# Mutating a minibinder against a flavin reductase

The target was a flavin reductase from Actinoplanes, possibly a single domain of it.

Target sequence: MLQPRTEHRYVRPSWNCLRCGDPWPCARARADLVEQFDPADIPLTAYLSAALFEALNDHVVRSLPVPSDLHDRILGWVRDHQP

Starting minibinder sequence: NLEMLKILALMVKDYLEVVGKNPGGNEELEDFIVRVDIKMIERITSVKEAKIMYKILSEIGEEVKDKPREAKIVKRLMKAAKEVEKKLAAN

This is the structural model for those sequences.
Amino acid sequence: MLQPRTEHRYVRPSWNCLRCGDPWPCARARADLVEQFDPADIPLTAYLSAALFEALNDHVVRSLPVPSDLHDRILGWVRDHQP
Amino acid sequence: NLEMLKILALMVKDYLEVVGKNPGGNEELEDFIVRVDIKMIERITSVKEAKIMYKILSEIGEEVKDKPREAKIVKRLMKAAKEVEKKLAAN
């Protein structure tokens, strides 16, 4: 199980950052994740894919509209943080 | 729930790209991600959506047919989509 070290954790079911209130992953959470994991490597993809599944499930269970940018927000942003 | 299918397709494409960049692989993490994808497929609630997901995965599989690891992953996901279709069609 991957356990990233950051104070900027998500809060379920809103999926906003606990620390700053921005949609998770916030700017600081993203910085912390790419400092701890190689964004081109499988471990970060596995962690963010599991988070995306849980976020999607939380929206569906609560009959909330699934945001069209949810994939880009939680997982797709990693491409923009390649060195 | 077409948005869910779109998200799943994007997750699969992103994952296959990472697999292609890491040919040494990590079988345990690859299996974990595939299982996450299967769990998302299992959230499909209609036969029509399951058939659409199968077709999308088949198209992705054609794009990666020359890449053995990626093709194997897509085949696992297609099998899961077909199993969901069969379960939903049965009731």
């Amino acid at each position: 199980m991957l356990q990233p070290r950051t104070e900027h954790r998500y809060v379920r079911p809103s999926w906003n950052c606990l620390r700053c209130g921005d949609p998770w992953p916030c700017a600081r959470a993203r910085a912390d994740l790419v400092e701890q994991f190689d964004p081109a490597d499988i471990p970060l993809t596995a962690y963010l894919s599991a988070a995306l599944f849980e976020a999607l499930n939380d929206h569906v269970v609560r009959s909330l509209p699934v945001p069209s940018d949810l994939h880009d927000r939680i997982l797709g942003w990693v491409r923009d943080h390649q060195p | 729930n077409l948005e869910m299918l779109k998200i799943l397709a994007l997750m699969v494409k992103d994952y296959l790209e990472v697999v292609g960049k890491n040919p040494g692989g990590n079988e345990e993490l690859e299996d974990f991600i595939v299982r996450v994808d299967i769990k998302m497929i299992e959230r499909i609630t209609s036969v029509k959506e399951a058939k659409i997901m199968y077709k999308i995965l088949s198209e992705i599989g054609e794009e990666v047919k020359d890449k053995p690891r990626e093709a194997k992953i897509v085949k696992r996901l297609m099998k899961a989509a077909k199993e969901v279709e069969k379960k939903l069609a049965a009731n």

All structures and binding outcomes described here were predicted by computation, and none was measured.

## Glu3 to Met

The first mutation changed the binder's Glu3 to Met. The glutamate sat near the start of helix 1 and rested against the target's Val66 and Ser68.

This variant was predicted to bind about as well as the starting design, which remained the running best. Methionine touched the same target residues. Swapping a charged side chain for a greasy one made little difference, perhaps because this position lay at the rim of the interface, with little surface to bury.

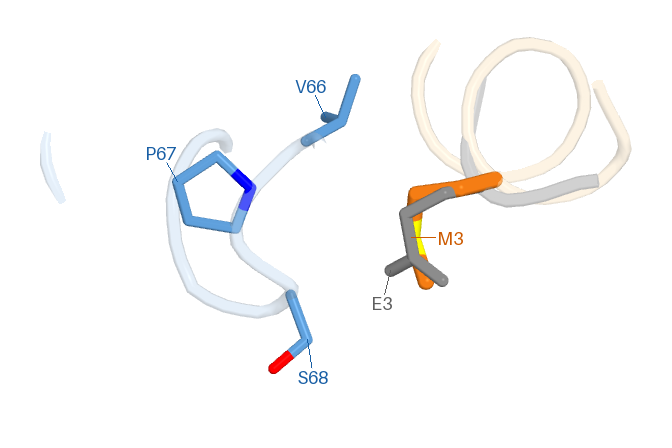
Glu3 to Met beside the target's Val66, Pro67 and Ser68, with the old side chain in gray, the new one in orange and target residues in blue. These views use one predicted model apiece and draw its polar contacts as dashes; some don't hold up in repeat predictions, and the text doesn't count them.

## Arg43 to Leu

In helix 2, the binder's Arg43, which formed a hydrogen bond with the target's Asn57, was changed to Leu.

What this mutation did, in the predictions, was boost binding greatly, and the variant became the running best. Leucine gave up the hydrogen bond and settled against the target's Leu56 and Val60. Helix 1 gained contacts too, with Met4 reaching the target's Val60, Ile7 its Leu56 and Met11 its Phe53, although the binder's Leu29 and Phe32 lost some packing. The likely lesson was that this nonpolar patch preferred a nonpolar partner. An exposed hydrogen bond competes with water and often contributes less than covering hydrophobic surface does.

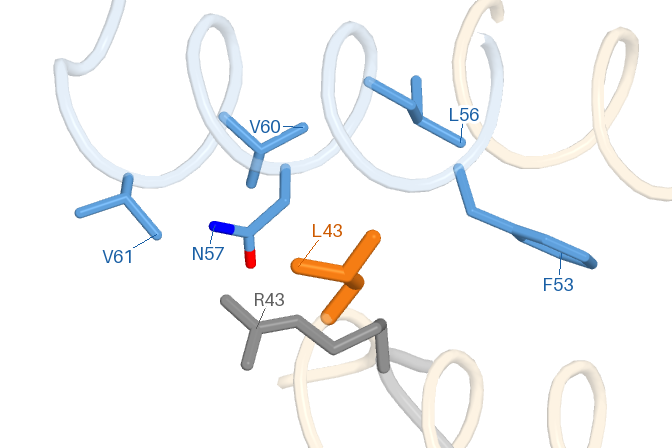
Arg43 to Leu, with the target's Phe53, Leu56, Asn57, Val60 and Val61.

## Gly24 to Asp

The binder's Gly24, a loop residue with no lasting hold on the target, was changed to Asp.

The binder bearing Asp24 underperformed the running best in the predictions and was set aside. Aspartate found no partner either, while the binder's Glu28 lost touch with the target's Ile42, and its Val36 with the target's Phe53. Glycine allows backbone angles that other residues resist, so the mutation may have altered the loop and, through it, the placement of helix 2.

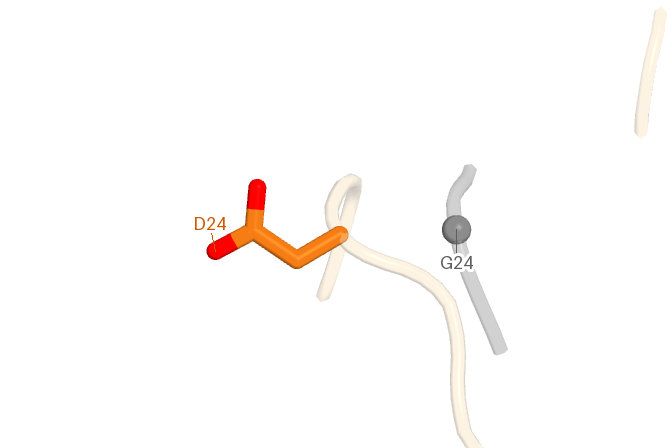
Gly24 to Asp, with no target residue near enough to be drawn.

## Val18 to Ala

The binder's Val18, in helix 1, leaned on the target's Ile42. It was changed to Ala.

The Ala18 variant was expected to bind less tightly than the running best and was not kept. Alanine still reached Ile42 and also met the target's Thr45, but farther up the helix Glu3 and Met4 lost contact with the target's Val66 and Leu56, respectively. A lone methyl group probably filled the space less well than branched valine. Touching more residues need not mean covering them better.

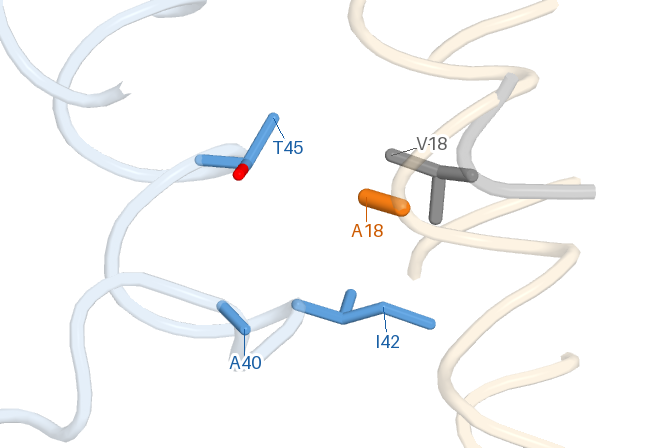
Val18 to Ala, near the target's Ala40, Ile42 and Thr45.

## Tyr15 to Phe

The binder's Tyr15, also in helix 1, lay against the target's Thr45. Changing it to Phe removed the hydroxyl and kept the ring.

The mutation left predicted binding essentially as it was, so tyrosine stayed. Phenylalanine only grazed the target's Ile42 and Thr45. The hydroxyl apparently neither helped nor hindered much.

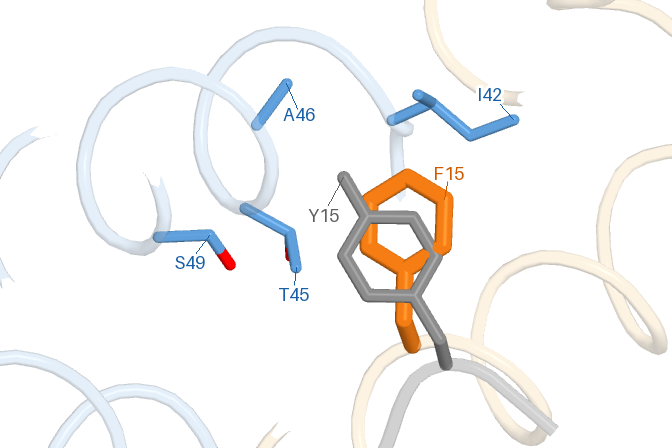
Tyr15 to Phe, with the target's Ile42, Thr45, Ala46 and Ser49.

## Leu43 to Glu

The binder's Leu43, which covered the target's Leu56 and Val60, was changed to Glu.

The binder bearing Glu43 fell far short of the running best in the predictions, and leucine was retained. The complex could not be modelled reliably, so there were no new contacts to interpret. A carboxylate is costly to strip of water beside nonpolar side chains. With both arginine and glutamate faring much worse than leucine, the position appeared to favor a hydrophobic residue over either charge.

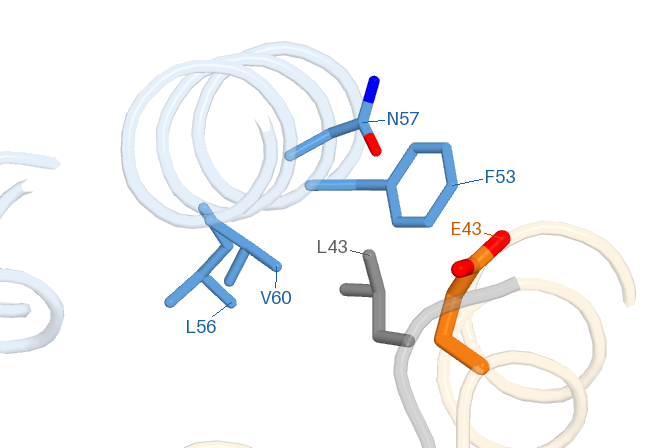
Leu43 to Glu, with the target's Phe53, Leu56, Asn57 and Val60.

## Leu10 to Ser

In helix 1, the binder's Leu10 rested on the target's His71. It was changed to Ser.

This variant was predicted to bind less tightly than the running best and was dropped. Serine still touched His71, but so small and polar a side chain probably covered less of the ring. Serine is also a poorer helix former than leucine, which may have added to the cost.

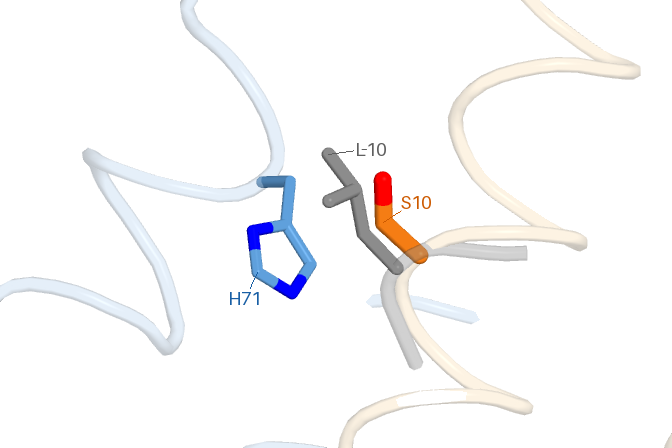
Leu10 to Ser, beside the target's His71.

## Glu17 to Ser

The binder's Glu17, in helix 1, formed a salt bridge with the target's Arg79. It was changed to Ser.

The computed effect was to boost binding, and this variant became the running best, carrying both Leu43 and Ser17. Serine made no persistent contact with the target, and the binder's Glu3 and Met4 lost their respective contacts with the target's Val66 and Leu56. The contacts did not explain the gain. One possibility was that the binder's Asp14, which had paired with Arg79 in the starting design, made another nearby acid unnecessary.

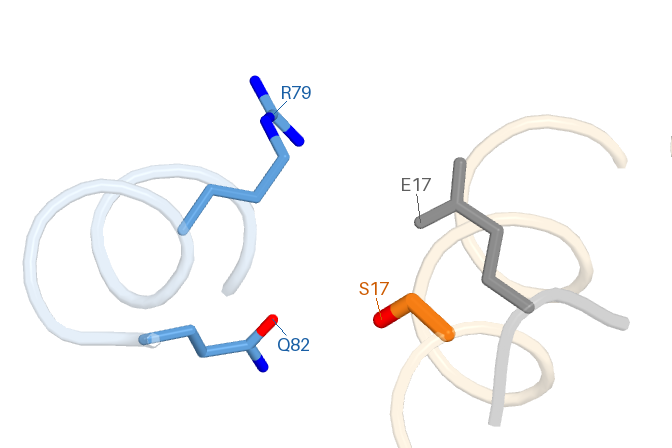
Glu17 to Ser, near the target's Arg79 and Gln82.

## Val36 to Phe

In helix 2, the binder's Val36 sat against the target's Phe53. It was changed to Phe.

The binder bearing Phe36 performed like the running best in the predictions, so valine stayed. The new ring also met Phe53, but the binder moved on the target. Its Glu3 gained the target's Val66 and Ser68, and its Met4 traded Val66 for Leu56. Meanwhile, its Met11 lost the target's Leu75 and its Tyr15 lost Thr45. The extra bulk seemed to be accommodated by a rearrangement whose gains and losses roughly cancelled.

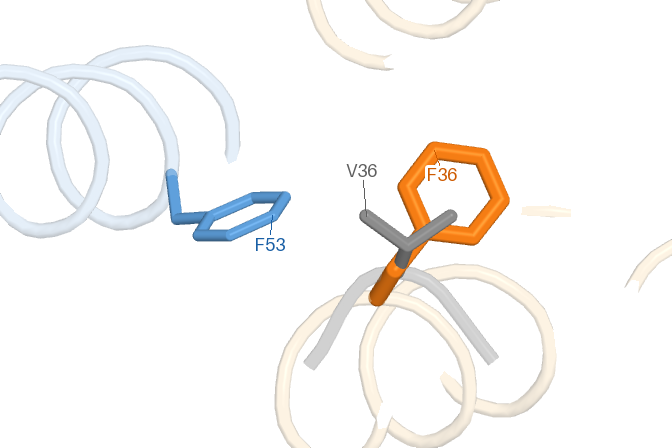
Val36 to Phe, beside the target's Phe53.

## Tyr15 to Met

In the running best, the binder's Tyr15 touched the target's Thr45, Ala46 and Ser49. This time it was changed to Met.

The Met15 variant was expected to bind far more tightly and took over as the running best, keeping Leu43 and Ser17. Methionine lay across the target's Ile42, Thr45 and Ala46. The binder's Val18 gained a contact with the target's Asp41, while its Ile7 lost one with Leu52. Since phenylalanine had done no better than tyrosine earlier, shape probably mattered more than losing the hydroxyl. A slim, flexible chain can follow the side of a helix more closely than a rigid ring.

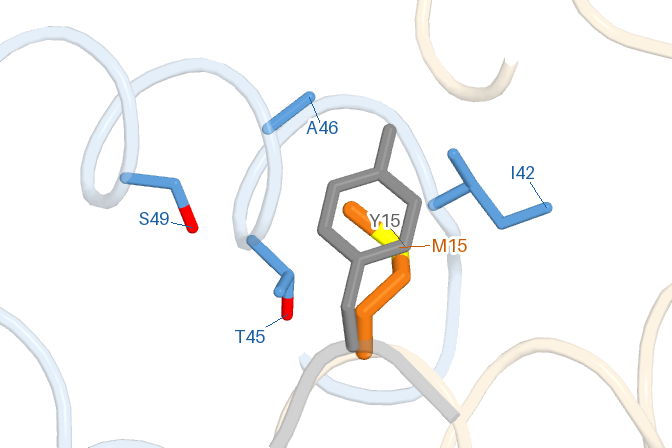
Tyr15 to Met, with the target's Ile42, Thr45, Ala46 and Ser49.

## Met4 to Tyr

Near the start of helix 1, the binder's Met4 nestled against the target's Val60 and Val66. It was changed to Tyr.

What this mutation did was sharply reduce predicted binding, and it was discarded. Tyrosine left both valines for the target's Leu56, and the binder changed position. Despite some new contacts elsewhere, its Leu8 and Met11 both lost the target's Phe53, and Met11 also lost Leu75. The stiff ring probably could not fit where methionine had, and so disturbed packing in the middle of the interface.

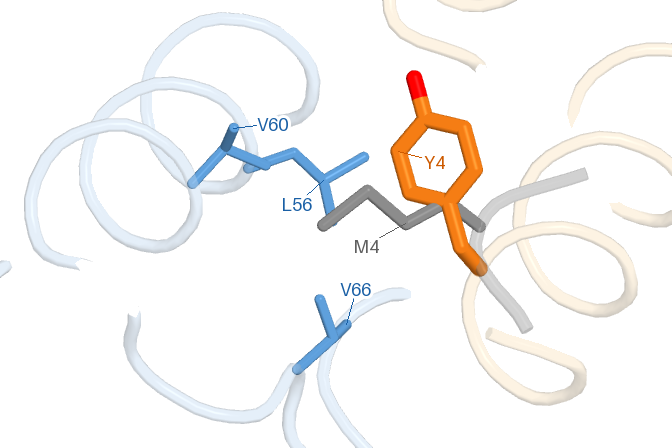
Met4 to Tyr, with the target's Leu56, Val60 and Val66.

## Glu28 to Arg

The binder's Glu28, in helix 2, touched the target's Ala46. Changing it to Arg reversed its charge.

The binder bearing Arg28 matched the running best in the predictions and was not adopted. Arginine kept the contact with Ala46 and also reached the target's Pro43. Neither side chain formed a salt bridge with the target, which likely explained why the sign of the charge mattered so little.

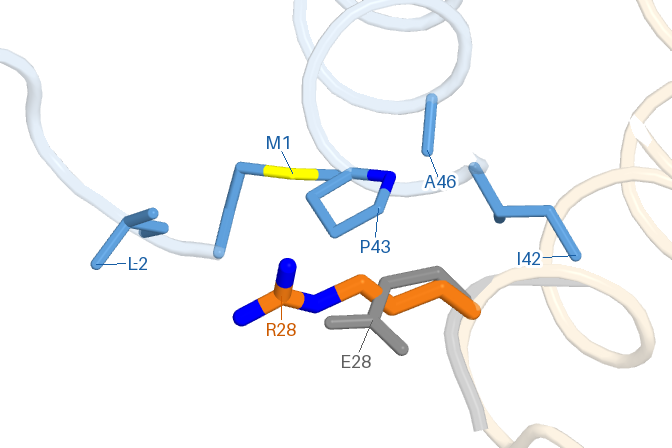
Glu28 to Arg, near the target's Ile42, Pro43 and Ala46.

## Lys13 to Gln

The binder's Lys13, in helix 1, made no regular contact with the target. It was changed to Gln.

This variant was predicted to bind as well as the running best, which stayed unchanged. Glutamine did not engage the target either. Both residues are polar and comfortable in a helix, so they were probably interchangeable at a position away from the interface.

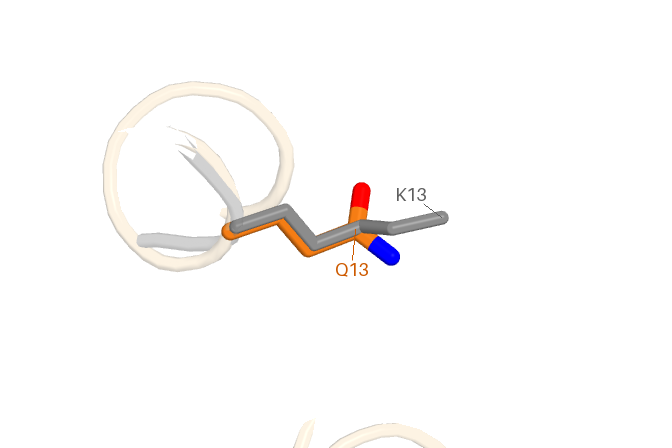
Lys13 to Gln, with no target residue close enough to appear.

## Asn26 to Leu

The binder's Asn26, in the loop leading into helix 2, had no consistent partner on the target. It was changed to Leu.

The mutation greatly reduced predicted binding and was not kept. Leucine merely brushed the target's Ile42, and the binder settled differently. Its Met4 lost the target's Val60 and Val66 and its Leu8 lost Phe53, although its Glu3 and Ile7 picked up contacts. Asparagine just before a helix often caps it by hydrogen bonding to the backbone. Leucine cannot do that, so the cost may have arisen within the binder's own fold.

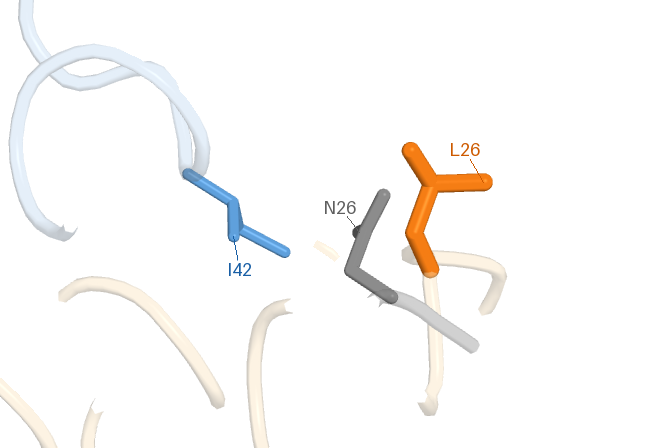
Asn26 to Leu, near the target's Ile42.

## Asn22 to His

In the same loop, the binder's Asn22 formed a hydrogen bond with the backbone of the target's Ala40 and lay against its Asp41 and Ile42. It was changed to His.

The binder bearing His22 trailed far behind the running best in the predictions, so asparagine stayed. Histidine preserved those contacts and even added a hydrogen bond to Asp41. However, the binder was displaced, with its Met4 slipping from the target's Val60 and Val66 to Leu56, and its Ile7 losing Leu56. Making room for the larger ring may have cost more at the far end of helix 1 than the hydrogen bond returned.

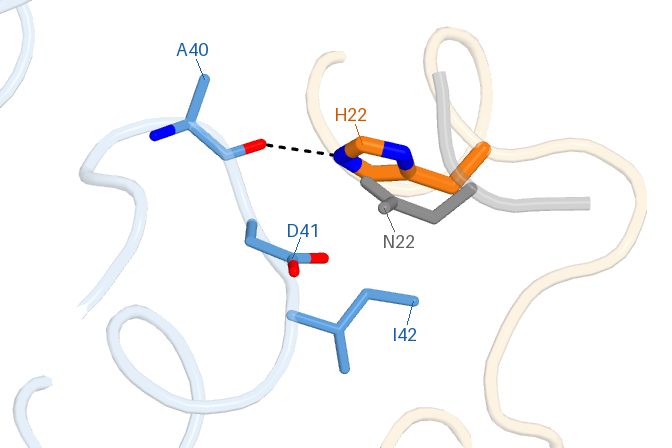
Asn22 to His, with the target's Ala40, Asp41 and Ile42.

## Phe32 to Ala

In helix 2, the binder's Phe32 pressed against the target's Ser49 and Phe53. It was changed to Ala.

The Ala32 variant was expected to bind less tightly than the running best and was set aside. Alanine no longer held contact with the target, and the binder again moved, with Met4 and Ile7 losing the same partners as in the His22 variant. Removing the ring probably left a gap beside the target's Phe53 and took away a support for the binder's orientation.

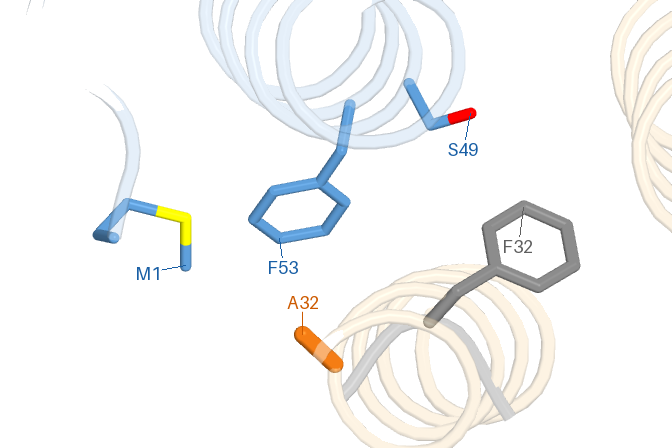
Phe32 to Ala, near the target's Ser49 and Phe53.

## The resulting design

The best design overall combined Arg43 to Leu, Glu17 to Ser and Tyr15 to Met. It was predicted to bind far better than the starting design, and its interface was modelled with confidence.

Final minibinder sequence: NLEMLKILALMVKDMLSVVGKNPGGNEELEDFIVRVDIKMIELITSVKEAKIMYKILSEIGEEVKDKPREAKIVKRLMKAAKEVEKKLAAN

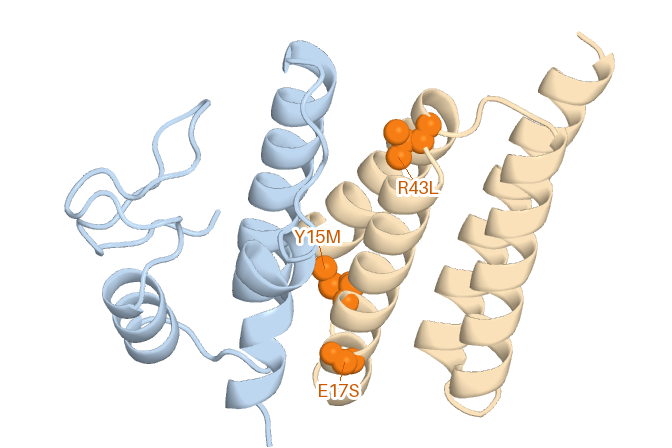
The whole final complex, with the target in pale blue, the binder in pale orange and the side chains that differ from the start as orange spheres.

## What this target wanted from a binder

The predictions favored a strip of well-fitted nonpolar side chains along helix 1. In the final model, the binder's Met4 met the target's Val60 and Val66, its Ile7 met Leu56 and His71, its Leu8 met Phe53, and its Leu10 met His71. The binder's Met11 spanned the target's Ser49, Leu52, Phe53 and Leu75, while its Met15 and Val18 covered the area around Ile42 and Thr45. Flexible methionine was preferred to the aromatic rings tried at binder positions 4 and 15.

On helix 2, the predictions favored a large side chain at position 32, beside the target's Phe53, and leucine over either charge at position 43. Leu43 was not among the persistent contacts of the final model, however, so its benefit may have been partly indirect.

Polar contacts accompanied this packing. The binder's Asp14 paired with the target's His71 and Arg79, its Arg35 with Glu54, and its Lys39 with Asn57, though none of these was tested by mutation. Compact Asn22 suited the site at the target's Ala40 backbone, and serine was favored over glutamate at binder position 17. Binder positions 3, 13, 28 and 36 tolerated the mutations tried.

The predictions argued against shrinking the binder's Leu10, Val18 or Phe32, enlarging its Met4 or Asn22, or disturbing its loop at Gly24 and Asn26. They also gave no reason to chase an extra hydrogen bond or salt bridge at the expense of the nonpolar fit.